Biochemist: The target is an antirestriction protein from Enterobacterales: MNHTTTPVTASPVPDRQRLNFWPKHFGKIPQWMLLEPRAFAWMDRLCEAYRGEYWNYYALSNGGAFIAPDSEDKWAVFNKLNGNSAEMSSETAGISVCLLNWSHHACRTGSSAMSEHYYRLREFALSHPESSAIMHIID

The starting antibody Fv, with its heavy (HC) and light (LC) chains each numbered sequentially, is: VH: EVQLQQSGAELARPGASVKLSCKASGYTFTHGRIQWVKQRPGQGLEWIGAISPDTGSTRYIQNFKGKATLTADKSSSTAYMQLSSLASEDSAVYYCARGFLDLGPSPLDYWGQGTSVTVSS VL: DIVMTQSPASLSMAIGEKVTIRCITSTDIRDDLNWYQQKPGEPPKLLISEAKFLKPGVPSRFSSSGYGTDFVFTIENMLSEDVADYYCLQVYNFPLTFGGGTKLEIK

Predicted starting complex, target first:
Amino acid sequence: MNHTTTPVTASPVPDRQRLNFWPKHFGKIPQWMLLEPRAFAWMDRLCEAYRGEYWNYYALSNGGAFIAPDSEDKWAVFNKLNGNSAEMSSETAGISVCLLNWSHHACRTGSSAMSEHYYRLREFALSHPESSAIMHIID
Amino acid sequence: EVQLQQSGAELARPGASVKLSCKASGYTFTHGRIQWVKQRPGQGLEWIGAISPDTGSTRYIQNFKGKATLTADKSSSTAYMQLSSLASEDSAVYYCARGFLDLGPSPLDYWGQGTSVTVSS
Amino acid sequence: DIVMTQSPASLSMAIGEKVTIRCITSTDIRDDLNWYQQKPGEPPKLLISEAKFLKPGVPSRFSSSGYGTDFVFTIENMLSEDVADYYCLQVYNFPLTFGGGTKLEIK
Repeated sequence: MNHTTTPVTASPVPDRQRLNFWPKHFGKIPQWMLLEPRAFAWMDRLCEAYRGEYWNYYALSNGGAFIAPDSEDKWAVFNKLNGNSAEMSSETAGISVCLLNWSHHACRTGSSAMSEHYYRLREFALSHPESSAIMHIID
Repeated sequence: EVQLQQSGAELARPGASVKLSCKASGYTFTHGRIQWVKQRPGQGLEWIGAISPDTGSTRYIQNFKGKATLTADKSSSTAYMQLSSLASEDSAVYYCARGFLDLGPSPLDYWGQGTSVTVSS
Repeated sequence: DIVMTQSPASLSMAIGEKVTIRCITSTDIRDDLNWYQQKPGEPPKLLISEAKFLKPGVPSRFSSSGYGTDFVFTIENMLSEDVADYYCLQVYNFPLTFGGGTKLEIK
């Protein structure tokens, strides 16, 4: 019998289920309704080219979640907090935005549930094809 | 409970090196950056640098590049700072502290008790 | 590097009085400012994160406000146990930088 690790996978949330996304995944976290507008603010901070986009929602097989712009563009991302830059896909920019947003919210609220979301998304990020770009941006 | 236990006081001669340790317990060692802070007697706090125990990534303030070397050992949940080429201005208490999560700039939420380093000729 | 200008450097207050400490930053750091208390012989203790959020177990007489470059730390009704050194710290970008500190004493 082979030992296999099951990689963390992301599943798009269908349009019909978008209203339930935030309360379902984040509803026990204080001030969770601020998470989405703050994700948009993080994207604006990281990427000069960002002008607002439609965002897709994703659930992770390990219980995490994230959002990302619905675009096929590559983004030049600069994190002023650590001075690091990278070029990345929209999905990867979304992962990076959410890692920064989840972690700051966890610090702000002291919520262990928010910290768990950070580490579940980080697990997905570490196995992502663009993991080096993500990890560089959040370093 | 989160604890950072630092090694005992060091007495060294000018030009020597010392290696300070910071043993973490009460949390997953890779879930927080270990950061180092200097405090000279009767003076304020000065940030030295940080290390991610997960990735090995390090950062230093310019004044400590070449002076301090940060390492971490996941198997013993211990972070280390080596100070080289010691001089009288290196006499201080050195603290380790935990960054809240393993990411860039973050609050230092738990601190070790400090290690006194005395450099005397 | 972000320069943190903390004032006053020392302060003598009577029990029950209001303590005010100010921290001015050389650049906009949003709300990424922390406040620490350090009693003699002890390591610093985190009291406040993100300019206004009290850590669990910190008495409500402690508070802070500010955004951008101008931050204020307040102790309402000073107690003898509040005698300590106080520091602001920016966690906006590397390198992390502390204010110069404020020594708080009882008059």

Structural biologist: All the structures here are computed, so every effect on binding is a prediction rather than a measurement.

Biochemist: The first mutant is HC D54I/HC R59Y/LC D32T. In CDR-H2, Asp54 forms a salt bridge with target Arg122, while Arg59 pairs with target Asp139 and hydrogen-bonds to Asn82 and Asn84. LC Asp32 grazes target Leu81 and His104. What happens?

Structural biologist: It ranks far lower, with no reliable pose. Losing the charge pairs is a plausible cause, though no single edit can be blamed.

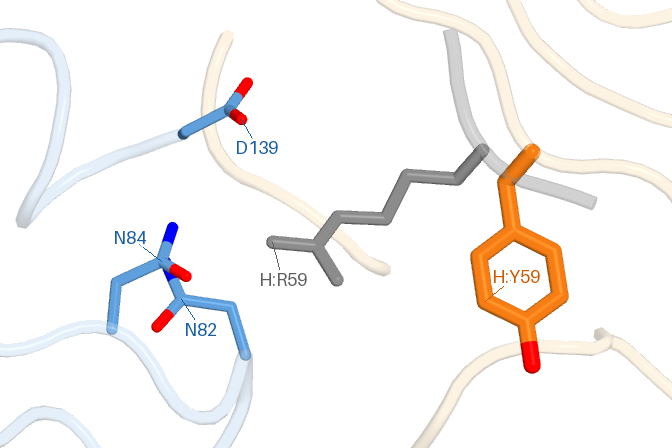
HC R59Y is shown with target Asn82, Asn84 and Asp139, the old side chain in gray, the new in orange and the target in blue. Each close-up shows one of several predicted models, with close polar atoms joined by dashes; only those that persist from model to model count as bonds in the text.

Biochemist: What about HC S57D/HC P107F/LC E50L? HC Ser57 hydrogen-bonds to target Asp139, HC Pro107 rests on target Cys107, and LC Glu50 pairs with target Arg108.

Structural biologist: The modelled interaction gets much weaker, and the binder's placement is uncertain. Putting an acid near Asp139, crowding Cys107 and depriving Arg108 of its partner could each contribute.

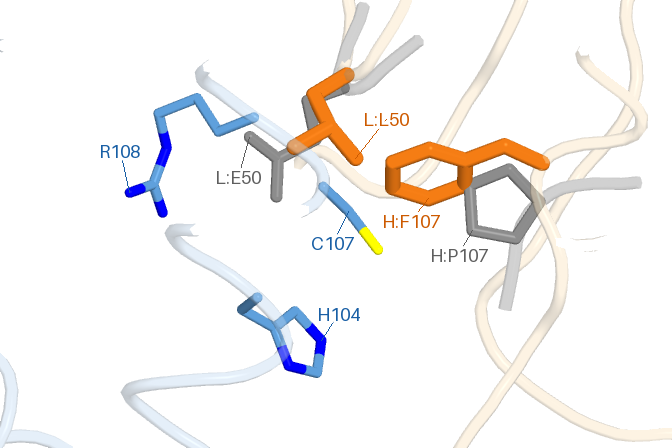
LC E50L and HC P107F are shown with target His104, Cys107 and Arg108.

Biochemist: And HC G32K/HC L103G/LC D32S? HC Gly32 skims target Tyr119, HC Leu103 lies against target Ser103 and Tyr118, and LC Asp32 has its marginal contacts.

Structural biologist: This is predicted to weaken binding, again without a trustworthy pose. Glycine removes a hydrophobic side chain from CDR-H3, which may matter, but the other edits confound that reading.

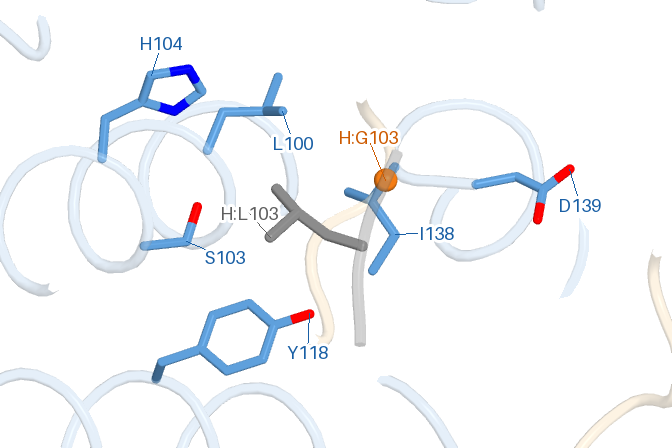
HC L103G, laid onto the earlier pose, is shown with target Leu100, Ser103, His104, Tyr118, Ile138 and Asp139.

Biochemist: In CDR-L1, Arg30 leans on target Arg45 despite their like charges. How does LC R30K fare?

Structural biologist: It ranks about the same, so the starting design remains the current lead. Lysine makes no lasting contact; perhaps lost packing and eased repulsion cancel.

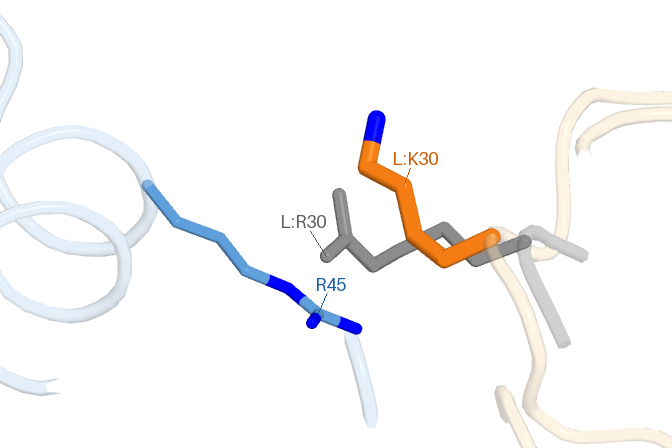
LC R30K is shown with target Arg45.

Biochemist: LC F53Y changes a CDR-L2 ring that lies against target Arg108. What is the effect?

Structural biologist: The edit is predicted to strengthen binding, and this becomes the current lead. Tyrosine keeps the Arg108 contact. Its hydroxyl may suit these polar surroundings, although the contacts at this stage don't explain the gain.

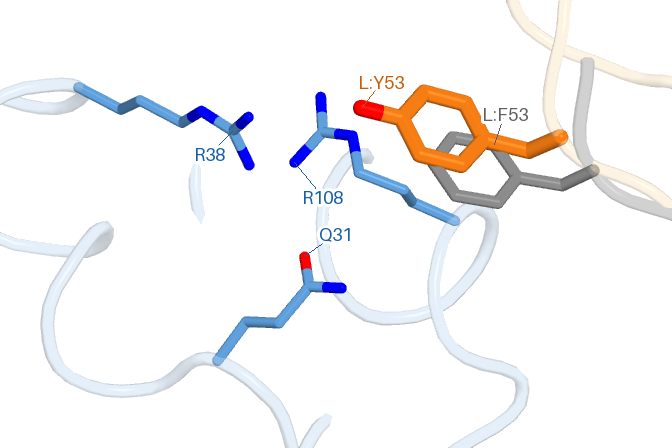
LC F53Y is shown with target Gln31, Arg38 and Arg108.

Biochemist: HC Gly104, in CDR-H3, shares a backbone hydrogen bond with target Ile138. What does HC G104P do?

Structural biologist: The mutant ranks lower. Proline only brushes target Ser103 and Tyr118, and HC Arg33 stops packing against target Asp139. In this loop sequence, the rigid ring seems to sacrifice the hydrogen bond for little in return.

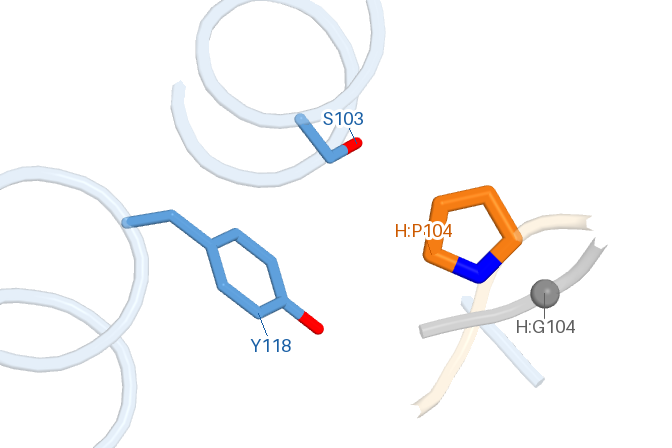
HC G104P is shown with target Ser103 and Tyr118, with the old binder laid onto the new pose.

Biochemist: Take HC D102P/HC G104P/LC R30E. Besides the glycine and arginine we have discussed, it replaces HC Asp102, which forms a salt bridge with target Arg122 and backbone hydrogen bonds to Tyr118, Tyr119 and Arg122.

Structural biologist: The modelled interaction gets weaker. LC Glu30 gains a salt bridge with target Arg45, but HC Pro102 merely packs against target Tyr118, and HC Pro104 hardly reaches target Leu81. The lost CDR-H3 polar contacts probably outweigh the new pair.

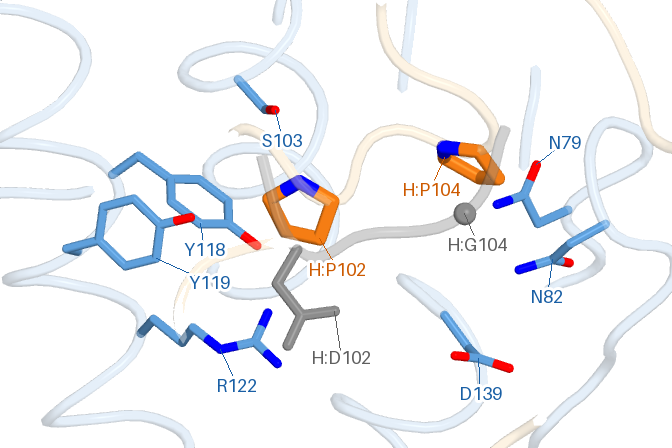
HC D102P and G104P are shown with target Asn79, Asn82, Ser103, Tyr118, Tyr119, Arg122 and Asp139.

Biochemist: How about HC L103T alone? In the current lead, that leucine sits against target Ser103.

Structural biologist: It is predicted to weaken binding. Threonine touches target Ser103, Tyr118 and Ile138, yet neighboring HC Asp102 trades its backbone bonds to target Tyr118 and Tyr119 for a different bond to Tyr118. HC Arg33 also loses its packing on target Asp139. A beta-branched side chain may unsettle the loop.

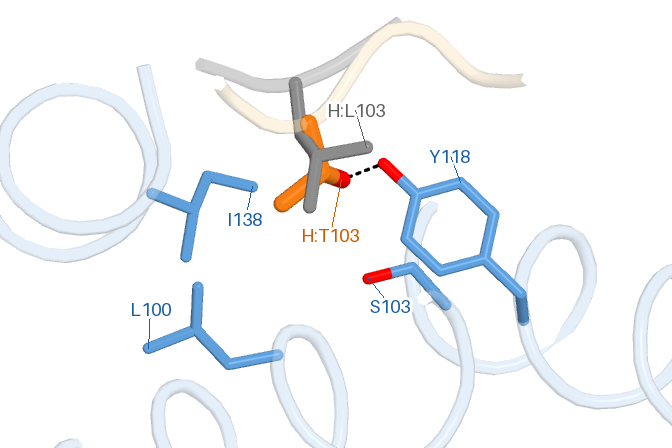
HC L103T is shown with target Leu100, Ser103, Tyr118 and Ile138.

Biochemist: And HC D102P/HC L103T/LC R30E, replacing the residues that meet target Arg122, Ser103 and Arg45, respectively?

Structural biologist: That ranks lower. HC Pro102 packs against target Tyr118, Tyr119 and Arg122 and keeps a backbone bond to Arg122, while HC Thr103 hydrogen-bonds to target Tyr118. But the Arg122 salt bridge from position 102 is gone, and LC Glu30 scarcely reaches target Arg45. The added packing apparently cannot compensate.

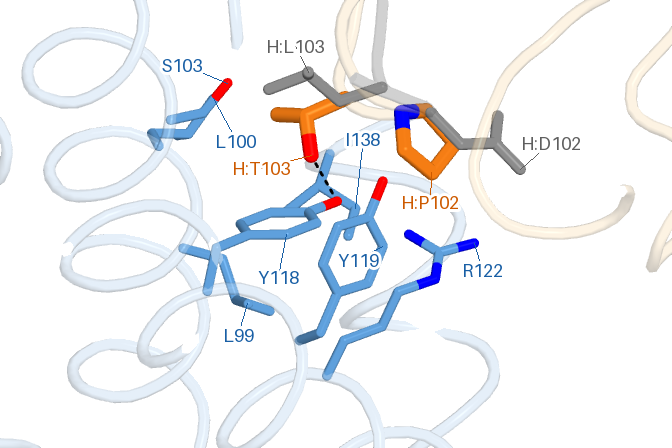
HC L103T and D102P are shown with target Leu99, Leu100, Ser103, Tyr118, Tyr119, Arg122 and Ile138.

Biochemist: Consider HC G104P/HC P105G/LC N93I. HC Gly104 bonds to target Ile138, HC Pro105 rests on target Leu81, and Asn93 in CDR-L3 hydrogen-bonds to the backbone of target Lys80.

Structural biologist: The modelled interaction gets much stronger, making this the current lead. HC Pro104 now nestles against target Leu81, Ile138 and Asp139, HC Gly105 grazes Leu81, and LC Ile93 packs against target Lys80. HC Leu103 gains contact with target Ile138, and HC Arg33 swaps its Asp139 salt bridge for a bond to the Ile138 backbone.

Since G104P alone ranks lower, context matters. A flexible glycine next door may let the proline settle, though LC Ile93 could also contribute.

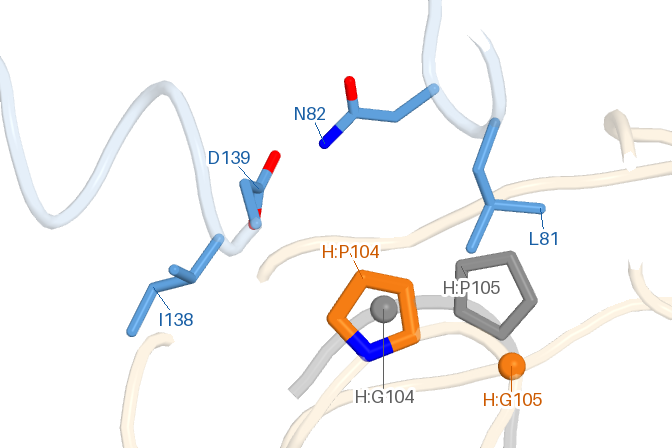
HC G104P and P105G are shown with target Leu81, Asn82, Ile138 and Asp139.

Biochemist: HC Leu103 now contacts target Leu100, Tyr118 and Ile138. What does HC L103T do in this setting?

Structural biologist: It ranks lower here too. Threonine touches and hydrogen-bonds to target Ser103 but gives up that hydrophobic cluster. Leucine's longer, nonpolar side chain appears to fit better in both loops.

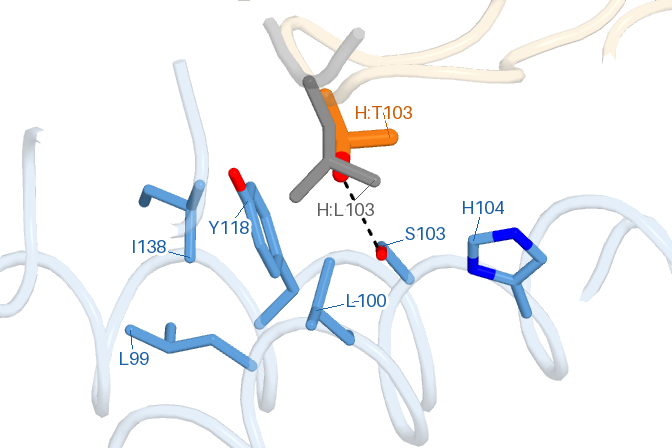
HC L103T is shown with target Leu99, Leu100, Ser103, His104, Tyr118 and Ile138.

Biochemist: What about HC S52N/HC F100L/HC S106L/LC F94Y? Neither serine has a stable target contact. HC Phe100 covers target Ala106 and Cys107, while LC Phe94 packs against target Leu81 and Asn82, with a backbone bond to Leu81.

Structural biologist: The set is predicted to strengthen binding and becomes the current lead. HC Leu106 adds packing against target Ser103, His104 and Cys107. HC Leu100 and LC Tyr94 preserve their predecessors' contacts, and HC Asn52 just reaches target Asp139. HC Arg33 regains its salt bridge, although HC Asp54 loses its own and HC His31 and Asp102 lose backbone bonds. Covering more helix with Leu106 is a plausible benefit, but the edits arrive together.

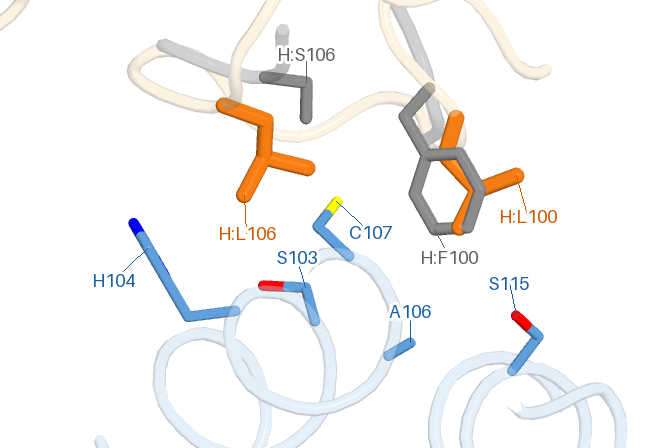
HC F100L and S106L are shown with target Ser103, His104, Ala106, Cys107 and Ser115.

Biochemist: Then HC L106R, replacing that leucine on target Ser103, His104 and Cys107?

Structural biologist: The modelled interaction gets weaker. Arginine retains only the Cys107 contact, suggesting that this patch prefers compact hydrophobic bulk to a long, charged chain.

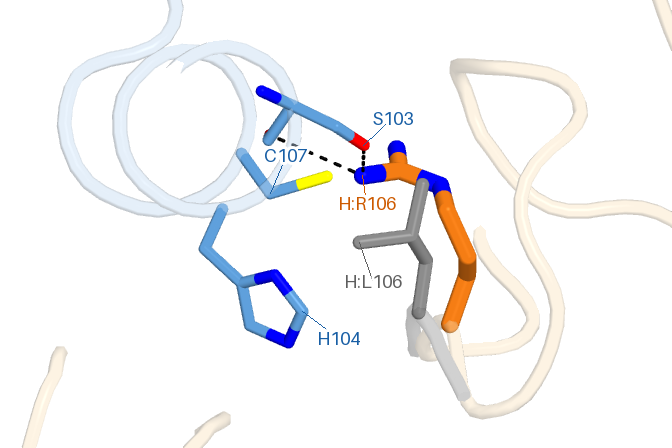
HC L106R is shown with target Ser103, His104 and Cys107.

Biochemist: LC Leu96, in CDR-L3, is only just in contact with target Leu81. What about LC L96I?

Structural biologist: Predicted binding is essentially unchanged, and leucine stays. Isoleucine has no consistent contact, so there was probably little to lose.

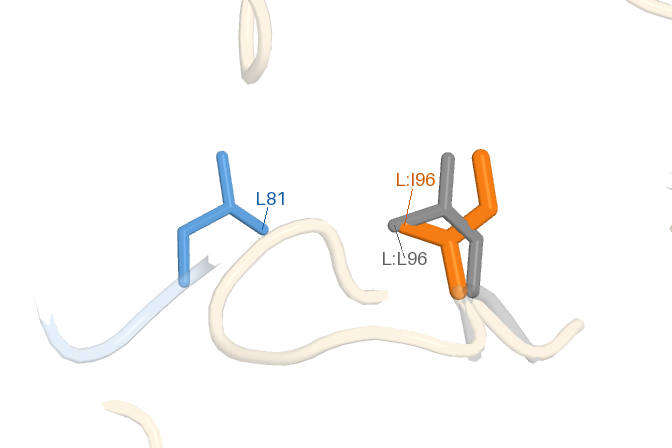
LC L96I is shown with target Leu81.

Biochemist: Which design is best overall?

Structural biologist: The one carrying HC S52N/F100L/G104P/P105G/S106L and LC F53Y/N93I/F94Y. It ranks far higher than the start, with a confidently predicted interface.

Its sequence is: VH: EVQLQQSGAELARPGASVKLSCKASGYTFTHGRIQWVKQRPGQGLEWIGAINPDTGSTRYIQNFKGKATLTADKSSSTAYMQLSSLASEDSAVYYCARGLLDLPGLPLDYWGQGTSVTVSS VL: DIVMTQSPASLSMAIGEKVTIRCITSTDIRDDLNWYQQKPGEPPKLLISEAKYLKPGVPSRFSSSGYGTDFVFTIENMLSEDVADYYCLQVYIYPLTFGGGTKLEIK

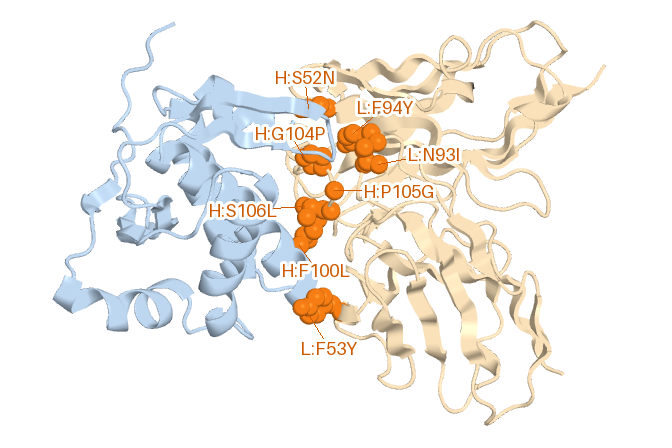
The final complex is shown with the target in pale blue, the binder in pale orange and the changed side chains as orange spheres.

Biochemist: So what does this target want from a binder?

Structural biologist: The predictions favor a largely hydrophobic CDR-H3 against the target's helices. HC leucines at 100, 101, 103 and 106 cover the surface running from target Cys107 and Ser103 to Tyr118, Tyr119 and Ile138. HC Pro104, accompanied by Gly105, fits against target Leu81 and Ile138, while LC Tyr92, Ile93 and Tyr94 cover the target's Lys80–Asn82 loop.

Around that core, they favor keeping polar partners: HC Asp102 for target Arg122, HC Arg33 for Asp139, HC Arg59 for Asn82, LC Glu50 for Arg108 and LC Asp32 for Arg45. Support for these comes from contacts and combined edits only. Tyrosine is preferred at LC 53, where in the final model it packs against target Arg108 and hydrogen-bonds to Arg38.

They disfavor threonine at HC 103, arginine at HC 106, proline at HC 104 without its accompanying edits, and combinations that strip away the charged partners.